Interviewer: The most distinctive residue of this site is a phenylalanine, one of a close pair on a target helix, with acidic side chains nearby. The target is a nucleotidyltransferase from Spirosomataceae, possibly a single domain of it, and the design is an 83-residue minibinder.

Target: MHTRTINIIRNYFRNKPVRKAYIFGSYARNEQSKDSDLDILVDIDSNENVSLFEFGRMLEDLKELLKVDIDLVAEDGLSKHIKPFIDKDKILIYER

Starting binder: EEKKYFEQFKKRKKYQRKIYRLHYKFEYEIENGSSKEEISKVAEELLSTLIEYLAEFPPNYGDDPYLFKDLLDFLFSFRKRRR

Here is the predicted structure of the unmutated complex.
């Protein structure tokens, strides 16, 4: 993962209701292909209400900034079956 | 078994990504005064995608489809009032 890409993501989240952001999946394992989505896990500030529109806006903004397909996942939306797989490989890239 | 859950998770996220993008586009076109035809086209694609998603992915997997159900109900009302 390029440092430039990480810095773009970090700068983007500074003014968002995001407490932490992680990379997971193939990009976190350095196993991505040309067609791989960039998987981003976010910890939303519990004091904030994030609407479906705002979530979609962040998704489209990041796609435009990074020029790759983005998968944006809220941490509290993870099932108990999936969370261990993500937690195993996730990499913290942003923390408020 | 664990591979099955992860494959199902990725398919679910692909649908969710499409739903988020279509919903954002829908609101954007309304805010920017797009034609009724353009708005209706996006609304129908979003509705179709939501129906497929909610039929295939039960809520017991920890994702929160509740907001999608509210959106589904809104889009049905939106479609009927335009007729």
């Amino acid at each position: 993962m390029h440092t430039r890409t990480i810095n773009i993501i970090r700068n983007y989240f500074r003014n968002k209701p995001v407490r932490k952001a992680y990379i997971f999946g193939s990009y976190a394992r350095n196993e991505q292909s040309k067609d791989s989505d960039l998987d981003i896990l976010v910890d939303i500030d519990s004091n904030e209400n994030v609407s479906l529109f705002e979530f979609g806006r962040m998704l489209e903004d990041l796609k435009e900034l990074l020029k790759v397909d983005i998968d944006l996942v809220a941490e509290d939306g993870l099932s108990k079956h999936i969370k261990p797989f993500i937690d195993k490989d996730k990499i913290l890239i942003y923390e408020r | 078994e664990e591979k099955k859950y992860f494959e199902q998770f990725k398919k679910r996220k692909k649908y969710q990504r499409k739903i988020y993008r279509l919903h954002y586009k829908f609101e954007y076109e309304i805010e920017n005064g797009s034609s009724k035809e353009e708005i209706s086209k996006v609304a129908e694609e979003l509705l179709s995608t939501l129906i497929e998603y909610l039929a295939e992915f039960p809520p017991n997997y920890g994702d929160d489809p509740y907001l999608f159900k509210d959106l589904l109900d809104f889009l049905f009302s939106f479609r009927k009032r335009r007729r």

Designer: Every structure and binding effect here is predicted by computation, not measured in a laboratory.

Interviewer: The first trial swaps Phe9→Leu/Arg21→Ser in the binder's first helix. Is binding lower or higher?

Designer: The start has no reliable pose, so neither old residue has known partners. Predicted binding is lower. The variant doesn't settle either, leaving no contacts to explain why. The start remains the incumbent, our best so far.

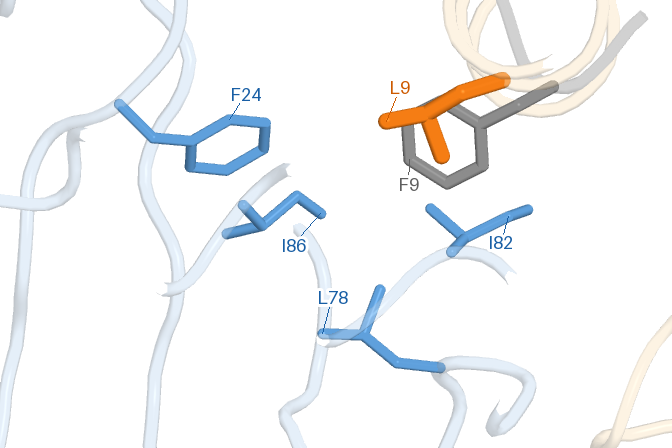
Phe9→Leu near target Phe24, Leu78, Ile82 and Ile86, with the old side chain gray, the new one orange and target residues blue. Here and below, any dashes link polar atoms that lie close in one sampled model; the text counts only contacts that most of the models share.

Interviewer: How does His23→Ala/Asp63→Arg rank? These sit in the first and third helices, again with no known partners.

Designer: Far above the incumbent in predicted binding, and both swaps carry forward. A pose emerges, with Ala23 against target Leu52 and Phe53, and Arg63 grazing target Asp76 and Gly77. Alanine may fit that greasy patch better, and losing a negative charge may suit the acidic neighborhood, but this trial can't separate them.

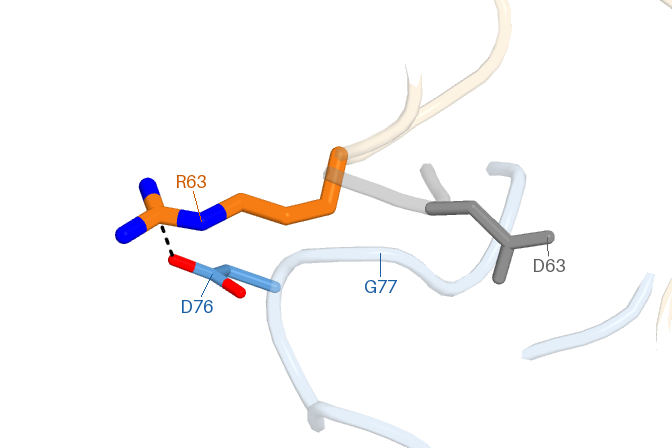
Asp63→Arg beside target Asp76 and Gly77, with the old binder laid onto the new pose.

Interviewer: Binder Tyr20 rests on target Leu52, Phe55, Gly56 and Leu59. What's the likely effect of Tyr20→Gln?

Designer: A predicted loss in binding. Gln20 keeps only Phe55, though binder Ile19 picks up Leu52. A slim polar amide probably covers this hydrophobic surface less well than a ring.

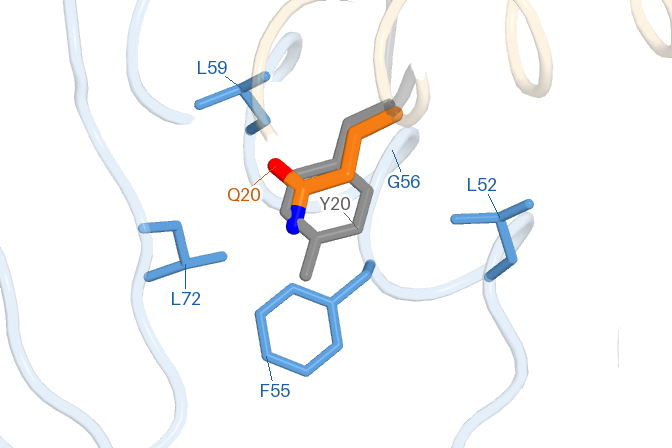
Tyr20→Gln with target Leu52, Phe55, Gly56, Leu59 and Leu72.

Interviewer: How does Arg17→Lys/Arg63→Asp alter recognition? Arg17, in the first helix, forms salt bridges with target Asp37 and Asp71, while Arg63 brushes Asp76 and Gly77.

Designer: Modelled recognition worsens. Lys17 keeps both bridges and hydrogen-bonds to the backbone of target Ile70. Asp63 skims target Ser79, Lys80 and His81, and binder Tyr20 loses Gly56. Restoring the negative charge could be the cost, but neither swap is isolated.

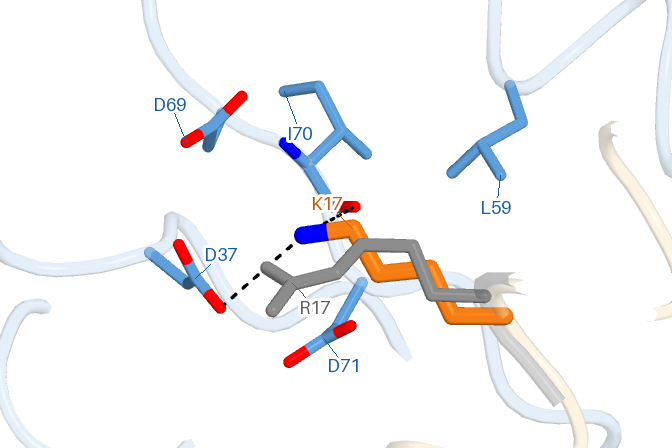
Arg17→Lys with target Asp37, Leu59, Asp69, Ile70 and Asp71.

Interviewer: Early in the first helix, Tyr5 lies against target His81. Does Tyr5→Arg make a worse or better binder?

Designer: It is predicted to bind worse, and the pose becomes uncertain. A flexible, charged chain is probably a poor substitute for a flat ring against histidine.

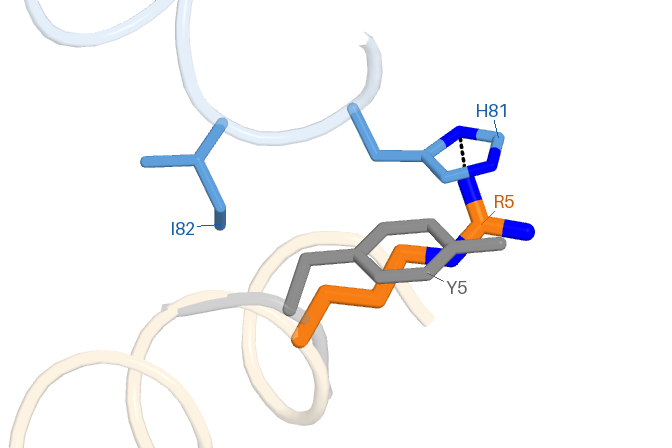
Tyr5→Arg near target His81 and Ile82.

Interviewer: How does Lys13→Arg/Arg17→Met/Glu27→Tyr, all in the first helix, compare?

Designer: Lys13 pairs with target Asp39 and Asp71 and leans on Val73. Arg17 pairs with Asp37 and Asp71, and Glu27 pairs with target Arg57 while touching Phe53. The variant is expected to bind worse, and its pose shifts. Arg13 keeps Asp71 but not Asp39, Met17 lies against target Leu59, Asp71 and Leu72, and Tyr27 keeps only Phe53. The added packing apparently doesn't repay the lost salt bridges.

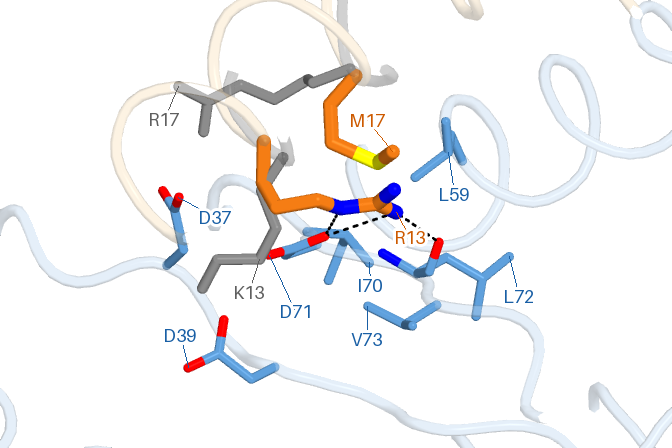
Arg17→Met and Lys13→Arg with target Asp37, Asp39, Leu59 and Ile70 through Val73.

Interviewer: Is binding lower or higher after Arg17→Lys/Tyr20→Trp? The old residues hold the target's two aspartates and the patch around Phe55, respectively.

Designer: Lower, in the prediction. Lys17 keeps its bridges and adds target Asp69, while Trp20 trades Gly56 for Leu72. Those contacts look reasonable and don't explain the loss.

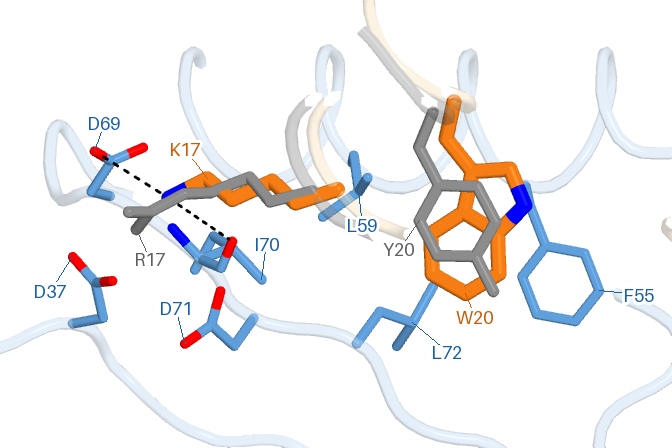
Tyr20→Trp and Arg17→Lys with target Asp37, Phe55, Leu59 and Asp69 through Leu72.

Interviewer: Binder Ile19 just reaches target Leu52, and Arg63 just reaches Asp76 and Gly77. Where does Ile19→Asn/Arg63→Trp rank?

Designer: Below the incumbent in computed binding. Asn19 still grazes Leu52, and Trp63 only Gly77. Less hydrophobicity by the leucine or less positive charge by the aspartate might matter, but such light contacts settle little.

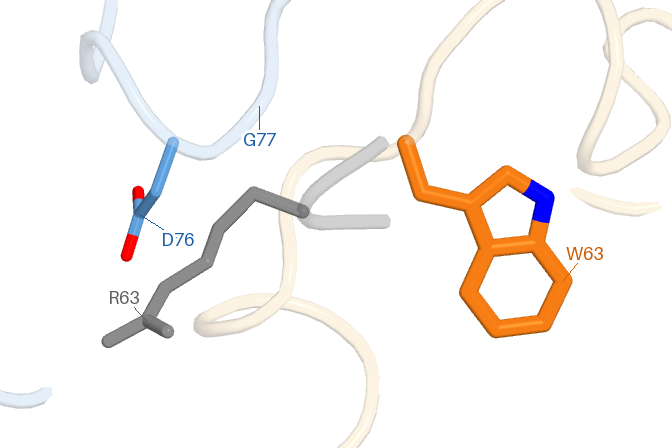
Arg63→Trp beside target Asp76 and Gly77.

Interviewer: What's the likely effect of Phe6→Tyr/Arg12→Phe/Tyr20→Trp?

Designer: All are in the first helix. Phe6 sits on target Ile82 and Phe85, Arg12 skims Gly77, and Tyr20 covers the Phe55 patch. The prediction is a loss. Tyr6 has no lasting contact, Phe12 brushes target Val73, and Trp20 loses Gly56 but hydrogen-bonds to the Leu72 backbone. Losing the packing at position 6 is a plausible cause, though unproven.

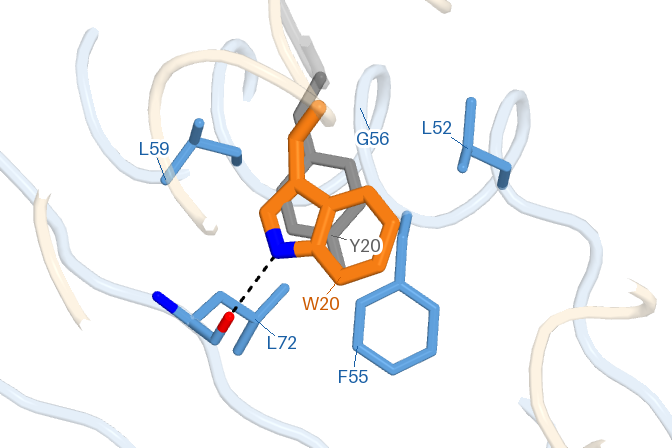
Tyr20→Trp with target Leu52, Phe55, Gly56, Leu59 and Leu72.

Interviewer: How does Lys13→Gln alter recognition, given that lysine's contacts with target Asp39, Asp71 and Val73?

Designer: Predicted recognition worsens, and no dependable pose remains. Glutamine can hydrogen-bond but can't form salt bridges, which suggests the positive charge helps position the helix.

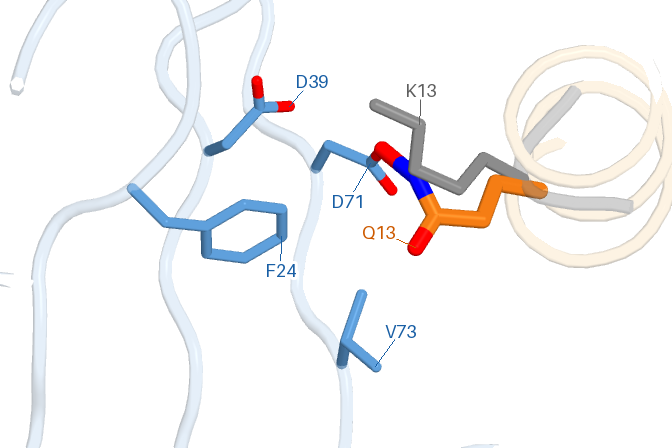
Lys13→Gln with target Phe24, Asp39, Asp71 and Val73.

Interviewer: Does Tyr20→Glu, replacing the ring on target Leu52, Phe55, Gly56 and Leu59, make a worse or better binder?

Designer: A far worse one by prediction, with no settled pose. Burying a carboxylate against hydrophobic side chains would strip its water and offer little in return.

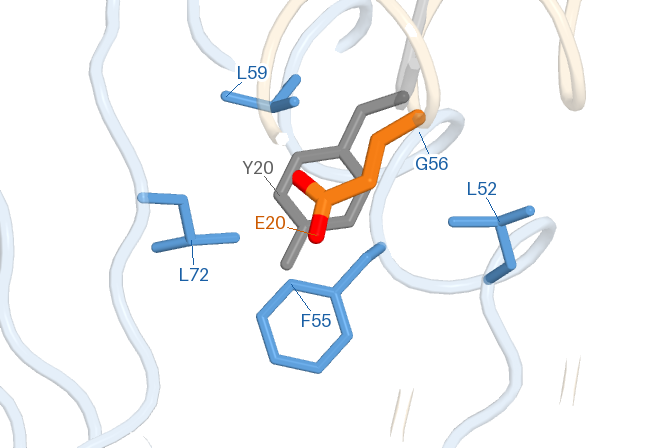
Tyr20→Glu with target Leu52, Phe55, Gly56, Leu59 and Leu72.

Interviewer: How does Tyr5→Phe/Leu47→Ile/Tyr61→Ala compare?

Designer: Tyr5 touches target His81, Leu47 in the second helix has no regular partner, and Tyr61 in a loop rests on target Ser79. The variant is predicted to bind far better and becomes the incumbent. Phe5 keeps His81, Ile47 stays out of contact, and Ala61 grazes target Asp76 and Gly77. Binder Gly62 gains a backbone-to-backbone hydrogen bond with Asp76, though Tyr20 loses Gly56. A smaller side chain may let the loop approach, but the credit belongs to the set.

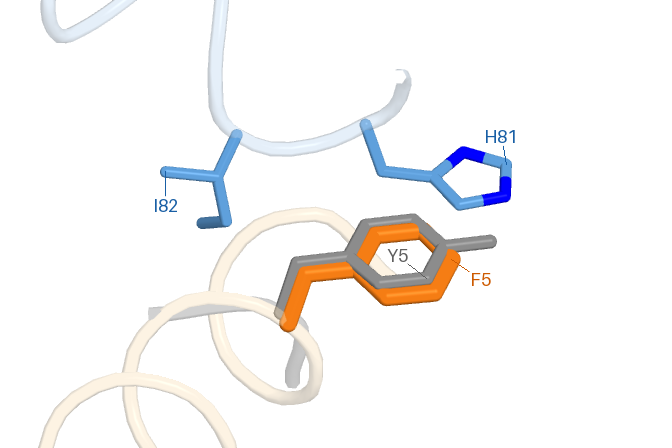
Tyr5→Phe with target His81 and Ile82.

Interviewer: Asp64, in the third helix, makes no sustained contact. Is binding lower or higher after Asp64→Ile?

Designer: Higher, as modelled, making this the new incumbent. Ile64 nestles against target Ile44, Phe55, Ala74 and Asp76, and its backbone hydrogen-bonds to Asp76. Binder Gly62 gives up its bond there, and Arg63 moves from the backbone of target Val50 to that of Asp45. The gain probably comes from filling a largely hydrophobic spot while removing a charge near Asp76.

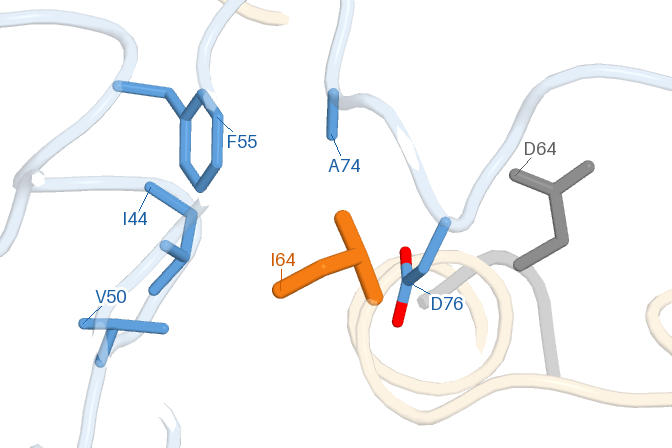
Asp64→Ile with target Ile44, Val50, Phe55, Ala74 and Asp76, the old binder laid onto the new pose.

Interviewer: How does Glu2→Asp/Tyr20→Met/Tyr24→Phe rank?

Designer: Along the first helix, Glu2 touches target Phe85, Tyr20 now covers Phe55, Leu59 and Leu72, and Tyr24 lies on Gly56, Arg57 and Glu60. The predicted rank is far below the incumbent. Asp2 and Phe24 keep those partners, but Met20 holds only Phe55, and binder Glu27 loses its bridge to Arg57. Thinner packing at 20 may contribute, though the other swaps can't be cleared.

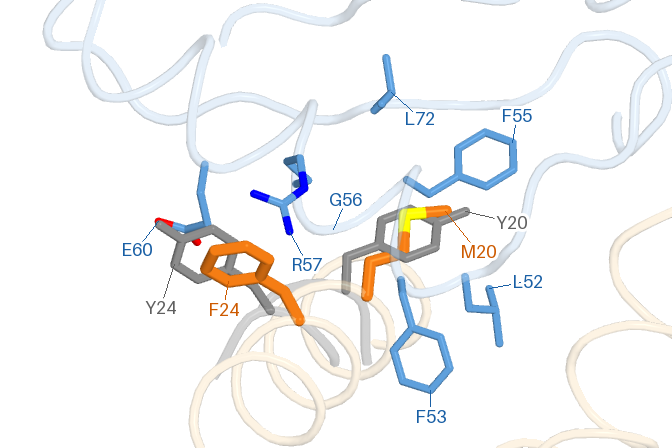
Tyr20→Met and Tyr24→Phe with target Leu52, Phe53, Phe55, Gly56, Arg57, Glu60 and Leu72.

Interviewer: What's the likely effect of Arg21→Ser/Tyr24→Phe? Arg21 bridges target Glu60 and Asp69, close to the like-charged Lys63, and Tyr24 lies on Gly56, Arg57 and Glu60.

Designer: A large predicted loss. Ser21 manages only a hydrogen bond to Glu60, while Phe24 keeps the same partners. The missing salt bridges are a likely cause, but both big losses involving Phe24 leave open a role for tyrosine's hydroxyl.

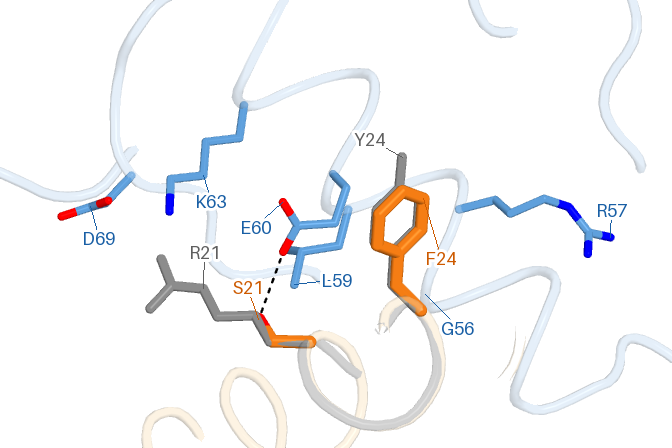
Tyr24→Phe and Arg21→Ser with target Gly56, Arg57, Leu59, Glu60, Lys63 and Asp69.

Interviewer: How does Tyr20→Arg alter recognition at target Phe55, Leu59 and Leu72, where the ring sits?

Designer: Modelled recognition worsens sharply, and the pose is no longer reliable. Together with the glutamate result, that suggests this patch rejects either charge.

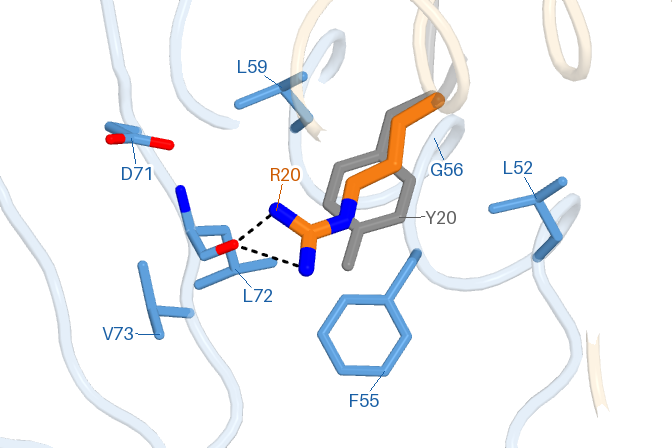
Tyr20→Arg with target Leu52, Phe55, Gly56, Leu59 and Asp71 through Val73.

Interviewer: Does Tyr20→Gln/Arg63→Asn/Tyr66→Gln make a worse or better binder?

Designer: Tyr20 covers that same patch. Arg63 hydrogen-bonds to the backbones of target Asp45 and Glu48 and, through its own backbone, to Asp76. Tyr66, also in the third helix, has no stable partner. The variant is predicted to bind far worse, with no clear pose. Gln20 was unfavorable alone, and losing arginine's reach may compound it.

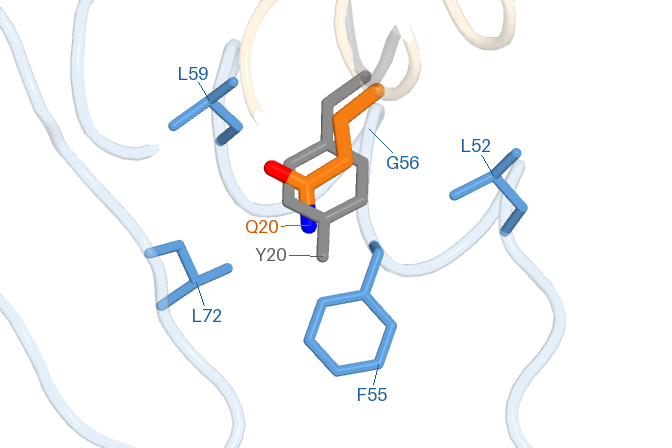
Tyr20→Gln with target Leu52, Phe55, Gly56, Leu59 and Leu72.

Interviewer: Which design is best overall?

Designer: The one carrying Tyr5→Phe/His23→Ala/Leu47→Ile/Tyr61→Ala/Asp63→Arg/Asp64→Ile. Its predicted binding is far better than the start's, and its modelled interface is confident.

Final binder: EEKKFFEQFKKRKKYQRKIYRLAYKFEYEIENGSSKEEISKVAEELISTLIEYLAEFPPNAGRIPYLFKDLLDFLFSFRKRRR

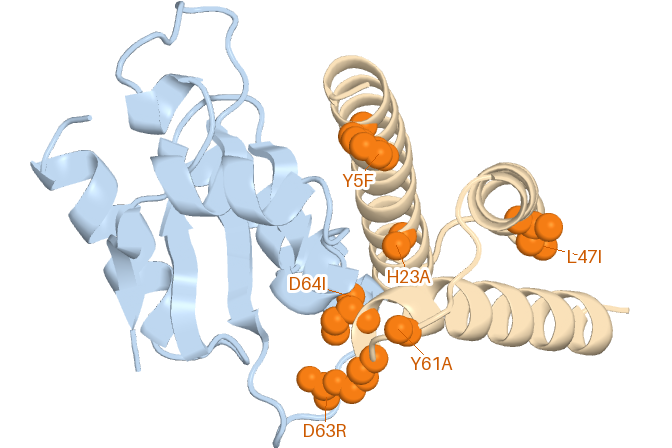
The final complex, with the target pale blue, the binder pale orange and side chains that differ from the start as orange spheres.

Interviewer: What does this target want from a binder?

Designer: The predictions favor a long helix offering rings to hydrophobic patches and opposite charges to charged ones. Binder Phe5, Phe6 and Phe9 cover the region around target His81, Ile82 and Phe85. Tyr20 covers target Phe55, Leu59 and Leu72, and no replacement tried matches it. Tyr24 lies along the same target helix, while small Ala23 and aromatic Phe26 meet target Phe53.

Positive side chains at binder 13, 17 and 21 pair with target Asp39, Asp37, Asp71, Glu60 and Asp69, and binder Glu27 pairs with target Arg57. In the binder's third helix, the predictions favor Arg63 reaching the target backbone and hydrophobic Ile64 beside target Ile44 and Phe55, with binder Leu67, Phe68 and Leu71 around target Leu52.

They disfavor charged or amide side chains at binder 20, arginine at 5, removing the charge at 13 and aspartate at 64. Less certainly, because those swaps come in groups, they argue against aspartate at 63 and against giving up Arg17, Arg21 or Tyr24.